# Designing a minibinder for the citrate lyase gamma subunit

The target is the gamma subunit of citrate lyase from Zymobacter palmae.

Target sequence: MRPLMTQQTSAHAGSLESCDILVTLERCPVGQGRTLQLNIAMPELYGEHIHALIEHHLDQLGLHDVRVTAEDKGALDATILARLDTAFMRLTASAA

Starting binder: NKEIKKEFKKYLNKAYDAAEDMFEALEEMEEEEEEEEDEEEYEEKMKKIITTIEKHIDAIFEYMENKYGGITEKDLLAFL

Every structure and outcome here is computed, and none rests on a binding measurement.

## Around the target's Asp20 and Thr79

Does the binder gain or lose affinity with Lys14Glu/His56Lys? Its Lys14, on the first helix, forms salt bridges with target Glu17 and Asp20, touches Cys19 and lies near the like-charged Arg83. Its His56, on the second helix, rests on target Ala78 and Thr79 and hydrogen-bonds to the latter.

It loses a great deal of predicted affinity, and no reliable binding arrangement emerges. Glutamate would face two acidic residues and lysine would bring charge to a largely nonpolar patch, so either edit could be responsible.

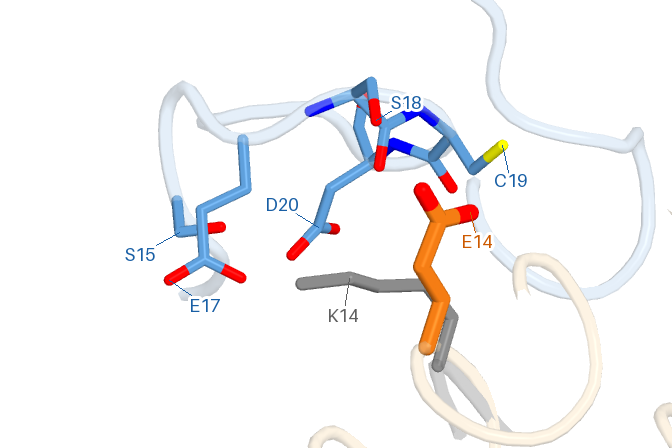
Lys14Glu overlaid on the earlier complex near target Glu17, Cys19 and Asp20, with the old side chain gray, the new one orange and target residues blue. Dashes in these pictures mark polar contacts in a single prediction; some don't hold up in repeat predictions, and the text doesn't count them.

Can Lys14Ser/His56Gln, which replaces the same two residues, out-bind the starting design?

Yes, the prediction says it can, and it becomes the best design so far. Ser14 hydrogen-bonds to the backbone of target Cys19 and touches Asp20, while Gln56 still contacts Ala78 and hydrogen-bonds to Thr79. Binder Ala18 now meets target Arg83, though a few contacts elsewhere disappear. Serine may suit a spot with both charges nearby, but the two edits share the credit.

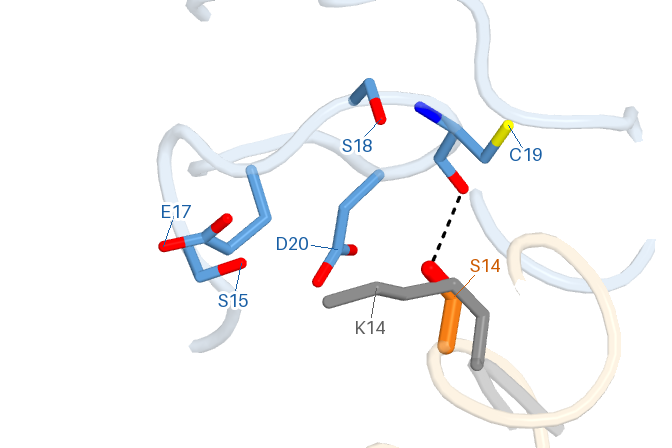
Lys14Ser beside target Glu17, Cys19 and Asp20.

## Facing the target's Ala82 and Arg83

Does the binder attach better after Ala18Asn, which enlarges the first-helix residue lying against target Arg83?

No, it is predicted to attach less well. Asn18 touches target Ala82 and Arg83 and hydrogen-bonds to Thr86 and the Ala82 backbone, but binder Ser14 loses its hydrogen bond and Ala25 leaves target Arg90. The extra bulk may disturb how the helix sits.

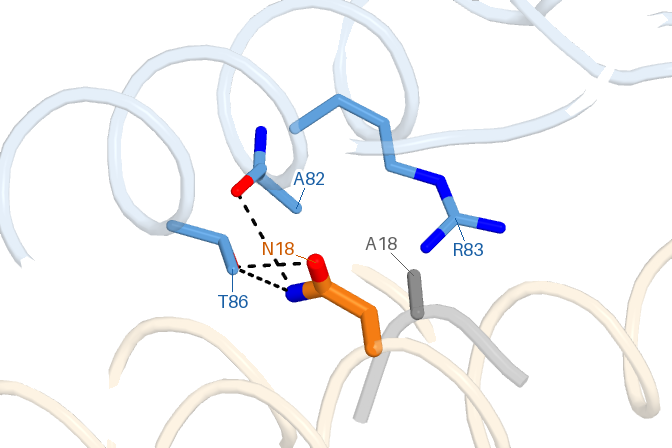
Ala18Asn with target Ala82, Arg83 and Thr86.

Is Gln56Ile positive, negative or null for affinity? The glutamine lies on target Ala78 and Thr79 and hydrogen-bonds to the threonine.

Positive, by prediction, so this mutant is now the best design so far. Ile56 gives up the hydrogen bond but extends its packing to target Ala82. Two alanines and a threonine methyl group offer a nonpolar surface, which probably suits a hydrocarbon better than an amide.

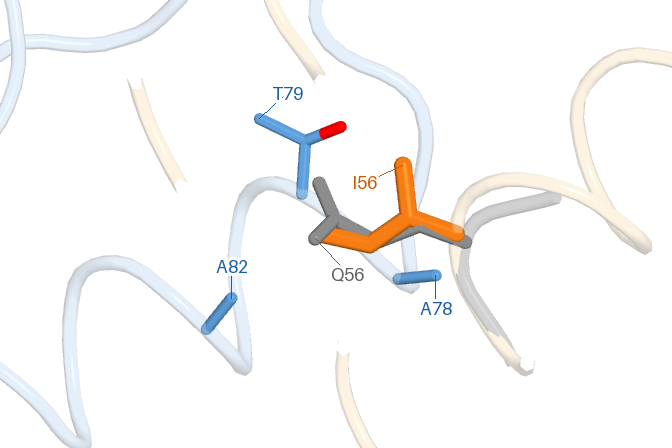
Gln56Ile with target Ala78, Thr79 and Ala82.

With Ile56 in place, binder Ala18 only grazes target Arg83. Does Ala18Asn now enhance affinity, reduce it or leave it alone?

It sharply reduces predicted affinity. The binder docks differently, with Asn18 against target Leu76, which suggests that the original arrangement has little room for it.

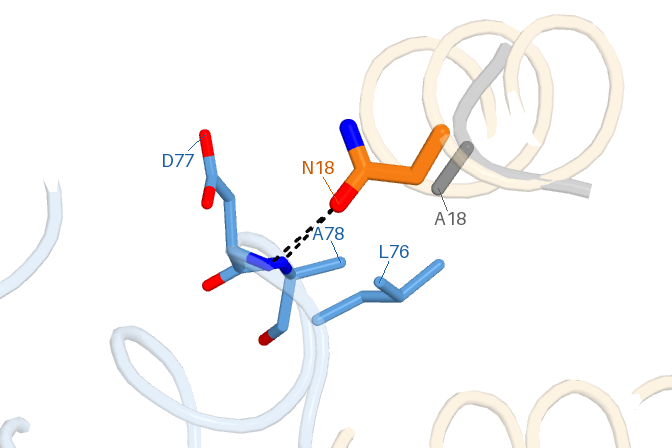
Ala18Asn near target Leu76, Asp77 and Ala78, with the two binders superimposed.

## Away from the contact surface

Does Met46Leu gain or lose affinity? This second-helix methionine has no lasting contact with the target.

Neither: predicted affinity is conserved, and Met46 stays. Leucine makes no steady contact either, so the target probably sees little difference.

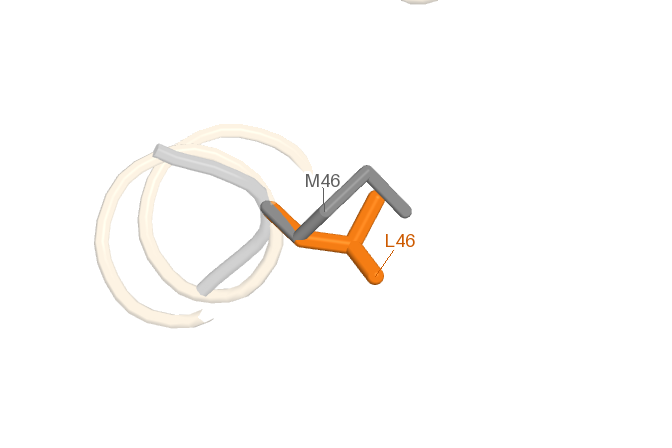
Met46Leu, with no target residue near enough to draw.

Can Glu35Gly/Glu73Arg out-bind the best design so far? Neither glutamate, one in a loop and one on the third helix, consistently touches the target.

No, the two tie in prediction, and the edits are set aside. Both new residues also stay clear of the target, which may explain why even a charge reversal hardly registers.

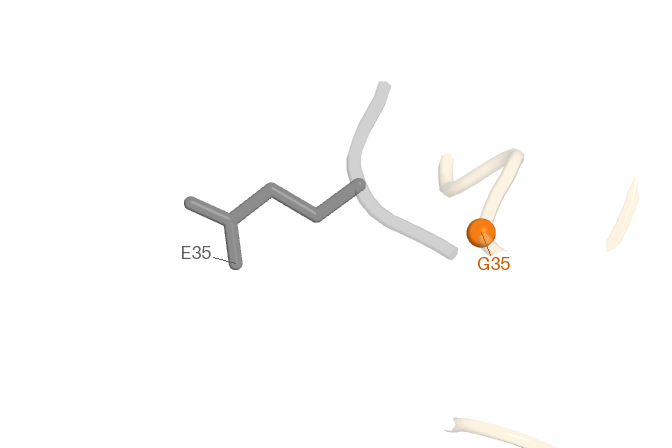
Glu35Gly in superimposed binders, with no target residue near enough to draw.

## Along the target's surface from Leu76 to Ala93

Does the binder hold on better after Met29Glu/Met46Leu? Met29, on the first helix, lies against target Met89 and Ala93, while Met46 is off the interface.

No, its predicted hold is far weaker. The binder shifts, neither new residue keeps a target contact, and binder Met22 leaves target Ala82. Since Met46Leu alone is neutral, the likely cause is the charged glutamate replacing a nonpolar contact.

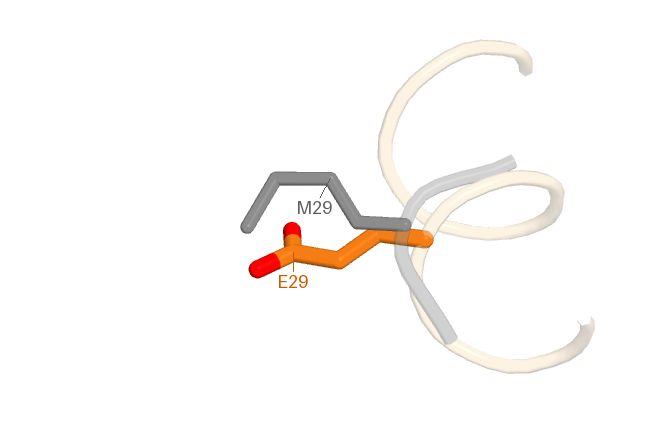
Met29Glu in superimposed binders, with no target residue near enough to draw.

How would you rate Ala18Leu/Tyr63Arg: positive, negative or null? Ala18 brushes target Arg83, and Tyr63, on the second helix, rests on target Leu76.

Negative, the prediction says. Leu18 reaches target Thr79, Ala82 and Arg83, and Arg63 still touches Leu76, but binder Ser14 and Met22 lose their packing on Cys19 and Ala82. Crowding at position 18 is plausible, although losing the aromatic ring could also matter.

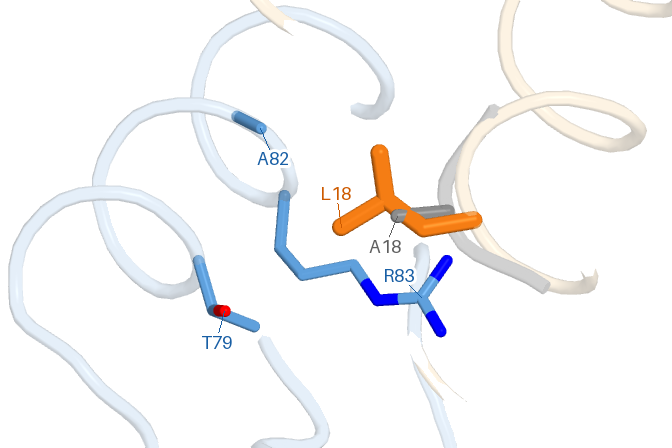
Ala18Leu with target Thr79, Ala82 and Arg83.

Ala18Asp puts a negative charge where alanine just reaches target Arg83. Is that affinity-enhancing, affinity-reducing or neutral?

It is predicted to be strongly affinity-reducing. No salt bridge forms from Asp18, which instead hydrogen-bonds to the backbone of target Ala78 as the binder takes another position. As with asparagine, the site seems too tight.

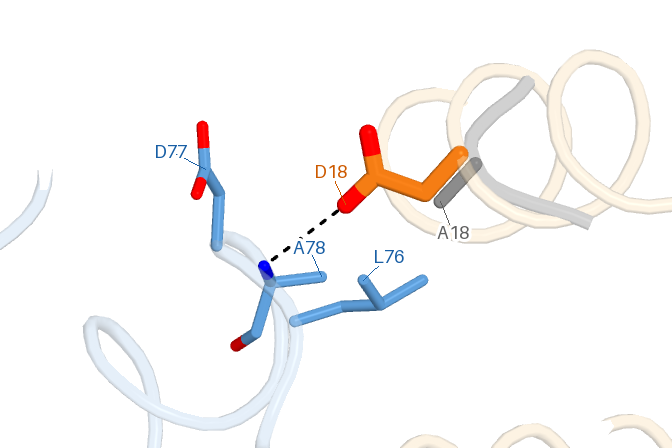
Ala18Asp near target Leu76, Asp77 and Ala78, with the two binders superimposed.

Is affinity gained or lost with Ala18Met/Glu24Leu? These first-helix residues make only glancing contact with target Arg83 and Arg90, respectively.

Much of the predicted affinity is lost, and the complex cannot be modelled with confidence. Methionine fits the pattern of larger residues faring poorly at position 18, but the leucine may contribute too.

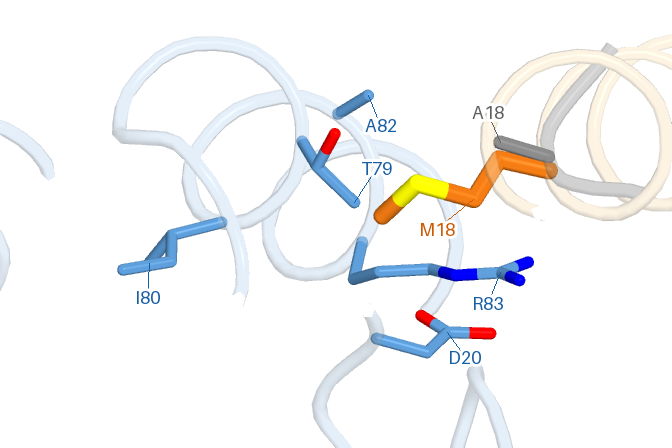
Ala18Met overlaid on the earlier complex near target Thr79, Ala82 and Arg83.

## Beside the target's Arg90 and Met89

Can Glu24Gln, which removes a charge on the fringe of target Arg90, beat the best design so far?

No, it is predicted to draw level and is not kept. Gln24 skims the arginine just as glutamate does, so this charge appears dispensable.

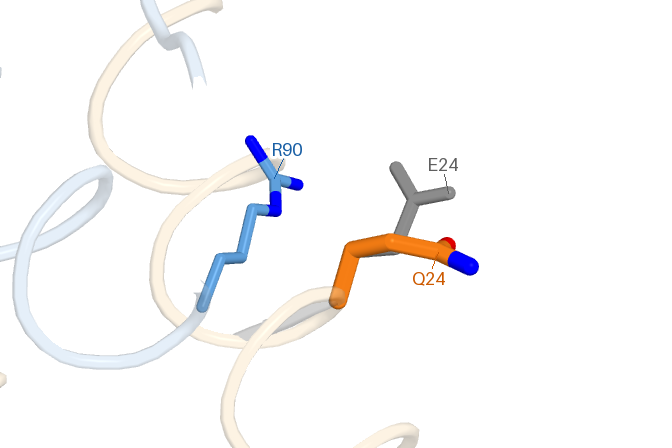
Glu24Gln beside target Arg90.

Does the binder attach better after Asp21Asn/Glu24Gln? Asp21, on the first helix, forms salt bridges with both target Arg83 and Arg90, while Glu24 hardly reaches Arg90.

No, the modelled attachment is much poorer. The binder settles differently, and neither amide has a steady partner. Because Glu24Gln alone changes little, this points to Asp21 as an anchor. Asparagine has nearly the same shape but lacks the charge that attracts the arginines.

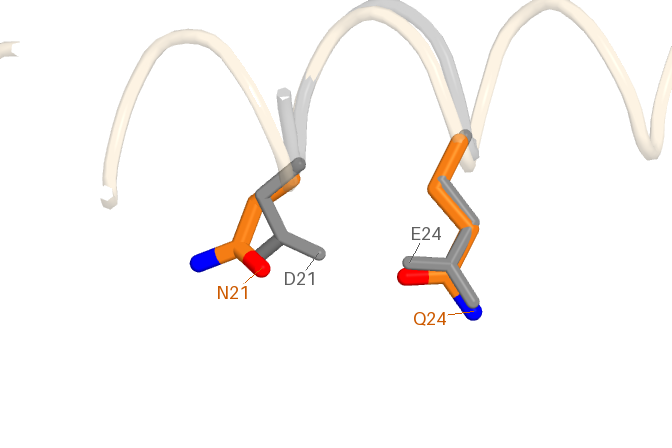
Asp21Asn/Glu24Gln in superimposed binders, with no target residue near enough to draw.

Would you call Ala25Tyr/Met29Trp positive, negative or null? Binder Ala25 sits against target Met89 and Arg90, and Met29 against Met89 and Ala93.

Strongly negative for predicted affinity. Tyr25 keeps only Met89, Trp29 finds no stable contact, and binder Leu26 comes off Met89. The rings may be too bulky for this surface, though their separate effects are unknown.

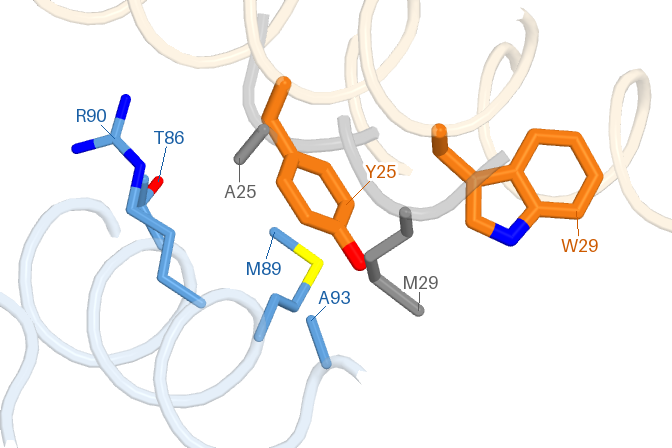
Ala25Tyr/Met29Trp with target Thr86, Met89, Arg90 and Ala93.

## Around the target's Leu76 and Ala78

Does Glu24Asp/Ile60Met raise affinity, lower it or leave it unchanged? Glu24 is at the edge of target Arg90, and Ile60, on the second helix, presses on target Leu76.

It lowers predicted affinity, despite new contacts that include a salt bridge from binder Lys48 to target Asp85. Asp24 remains peripheral, and Met60 scarcely reaches Leu76. Looser packing there is the likelier cause, though neither edit is tried alone.

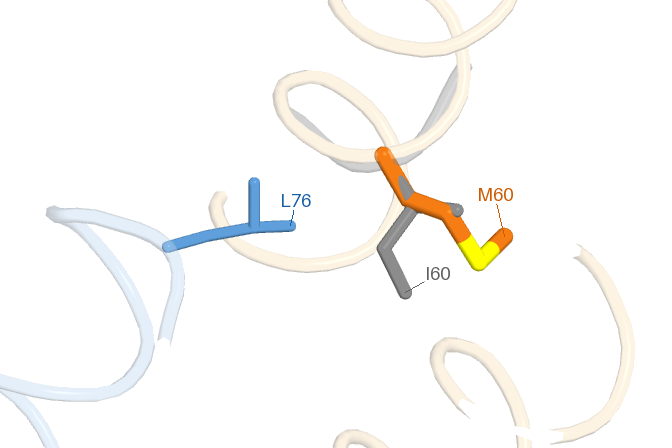
Ile60Met beside target Leu76.

What about Ile56Leu: a gain or a loss? The isoleucine covers target Ala78, Thr79 and Ala82.

Neither, as computed affinity is about the same, and Ile56 stays. Leu56 keeps Ala78 and Thr79 but misses Ala82, while other contacts come and go. Nonpolar character seems to matter more here than exact branching.

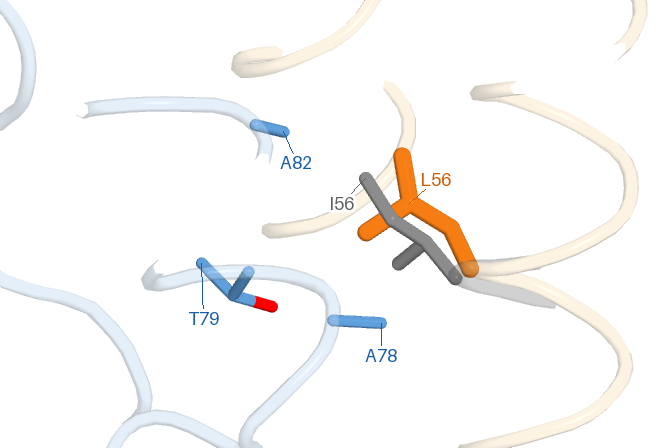
Ile56Leu with target Ala78, Thr79 and Ala82.

Can Glu62Asp/Tyr63Gly out-bind the best design so far? Glu62 has no regular partner on the target, while Tyr63 lies on target Leu76.

No, it falls far short in prediction. Neither new residue holds a contact, and binder Ile60 also loses Leu76. Glycine is the likelier cause, since it removes the ring and tends to destabilize helices, but its effect is not isolated.

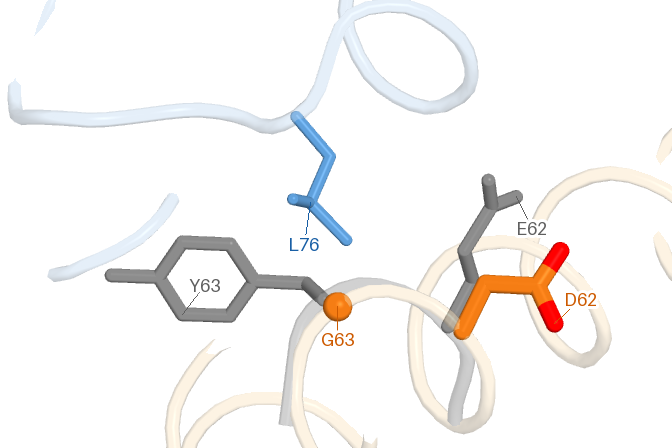
Glu62Asp/Tyr63Gly near target Leu76.

## What the target wants

The best design overall carries Lys14Ser/His56Ile. It is predicted to bind far better than the start, with a confidently modelled interface.

Final binder: NKEIKKEFKKYLNSAYDAAEDMFEALEEMEEEEEEEEDEEEYEEKMKKIITTIEKIIDAIFEYMENKYGGITEKDLLAFL

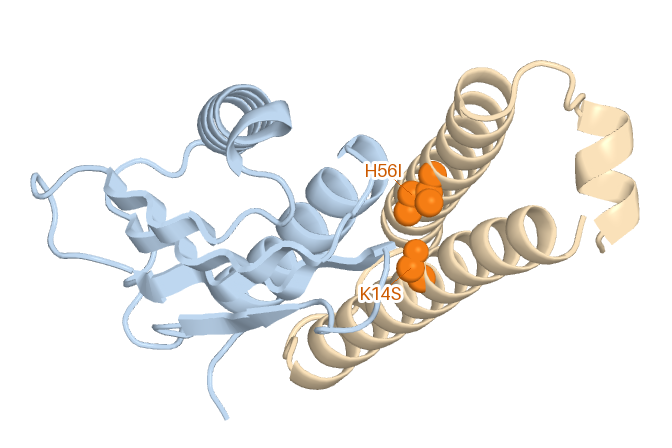
The final complex, with the target pale blue, the binder pale orange and the side chains that differ from the start as orange spheres.

On the binder's first helix, the predictions favor a negatively charged Asp21 bridging target Arg83 and Arg90, a small Ala18, and Ala25 and Met29 against target Met89. Ser14 offers a hydrogen bond to the backbone of target Cys19, although its benefit is only seen alongside another edit.

On the second helix, they favor isoleucine or leucine at position 56 over target Ala78 and Thr79, with Ile60 and Tyr63 covering Leu76. Binder positions 35, 46 and 73 tolerate the edits tried, and position 24 accepts glutamine.

The predictions argue against enlarging Ala18, neutralizing Asp21 or putting a charge at position 29. Paired edits also caution against glutamate at 14, lysine at 56, large rings at 25 and 29, and thinning the cover over target Leu76. An added hydrogen bond or salt bridge does not ensure better predicted binding if the surrounding fit suffers.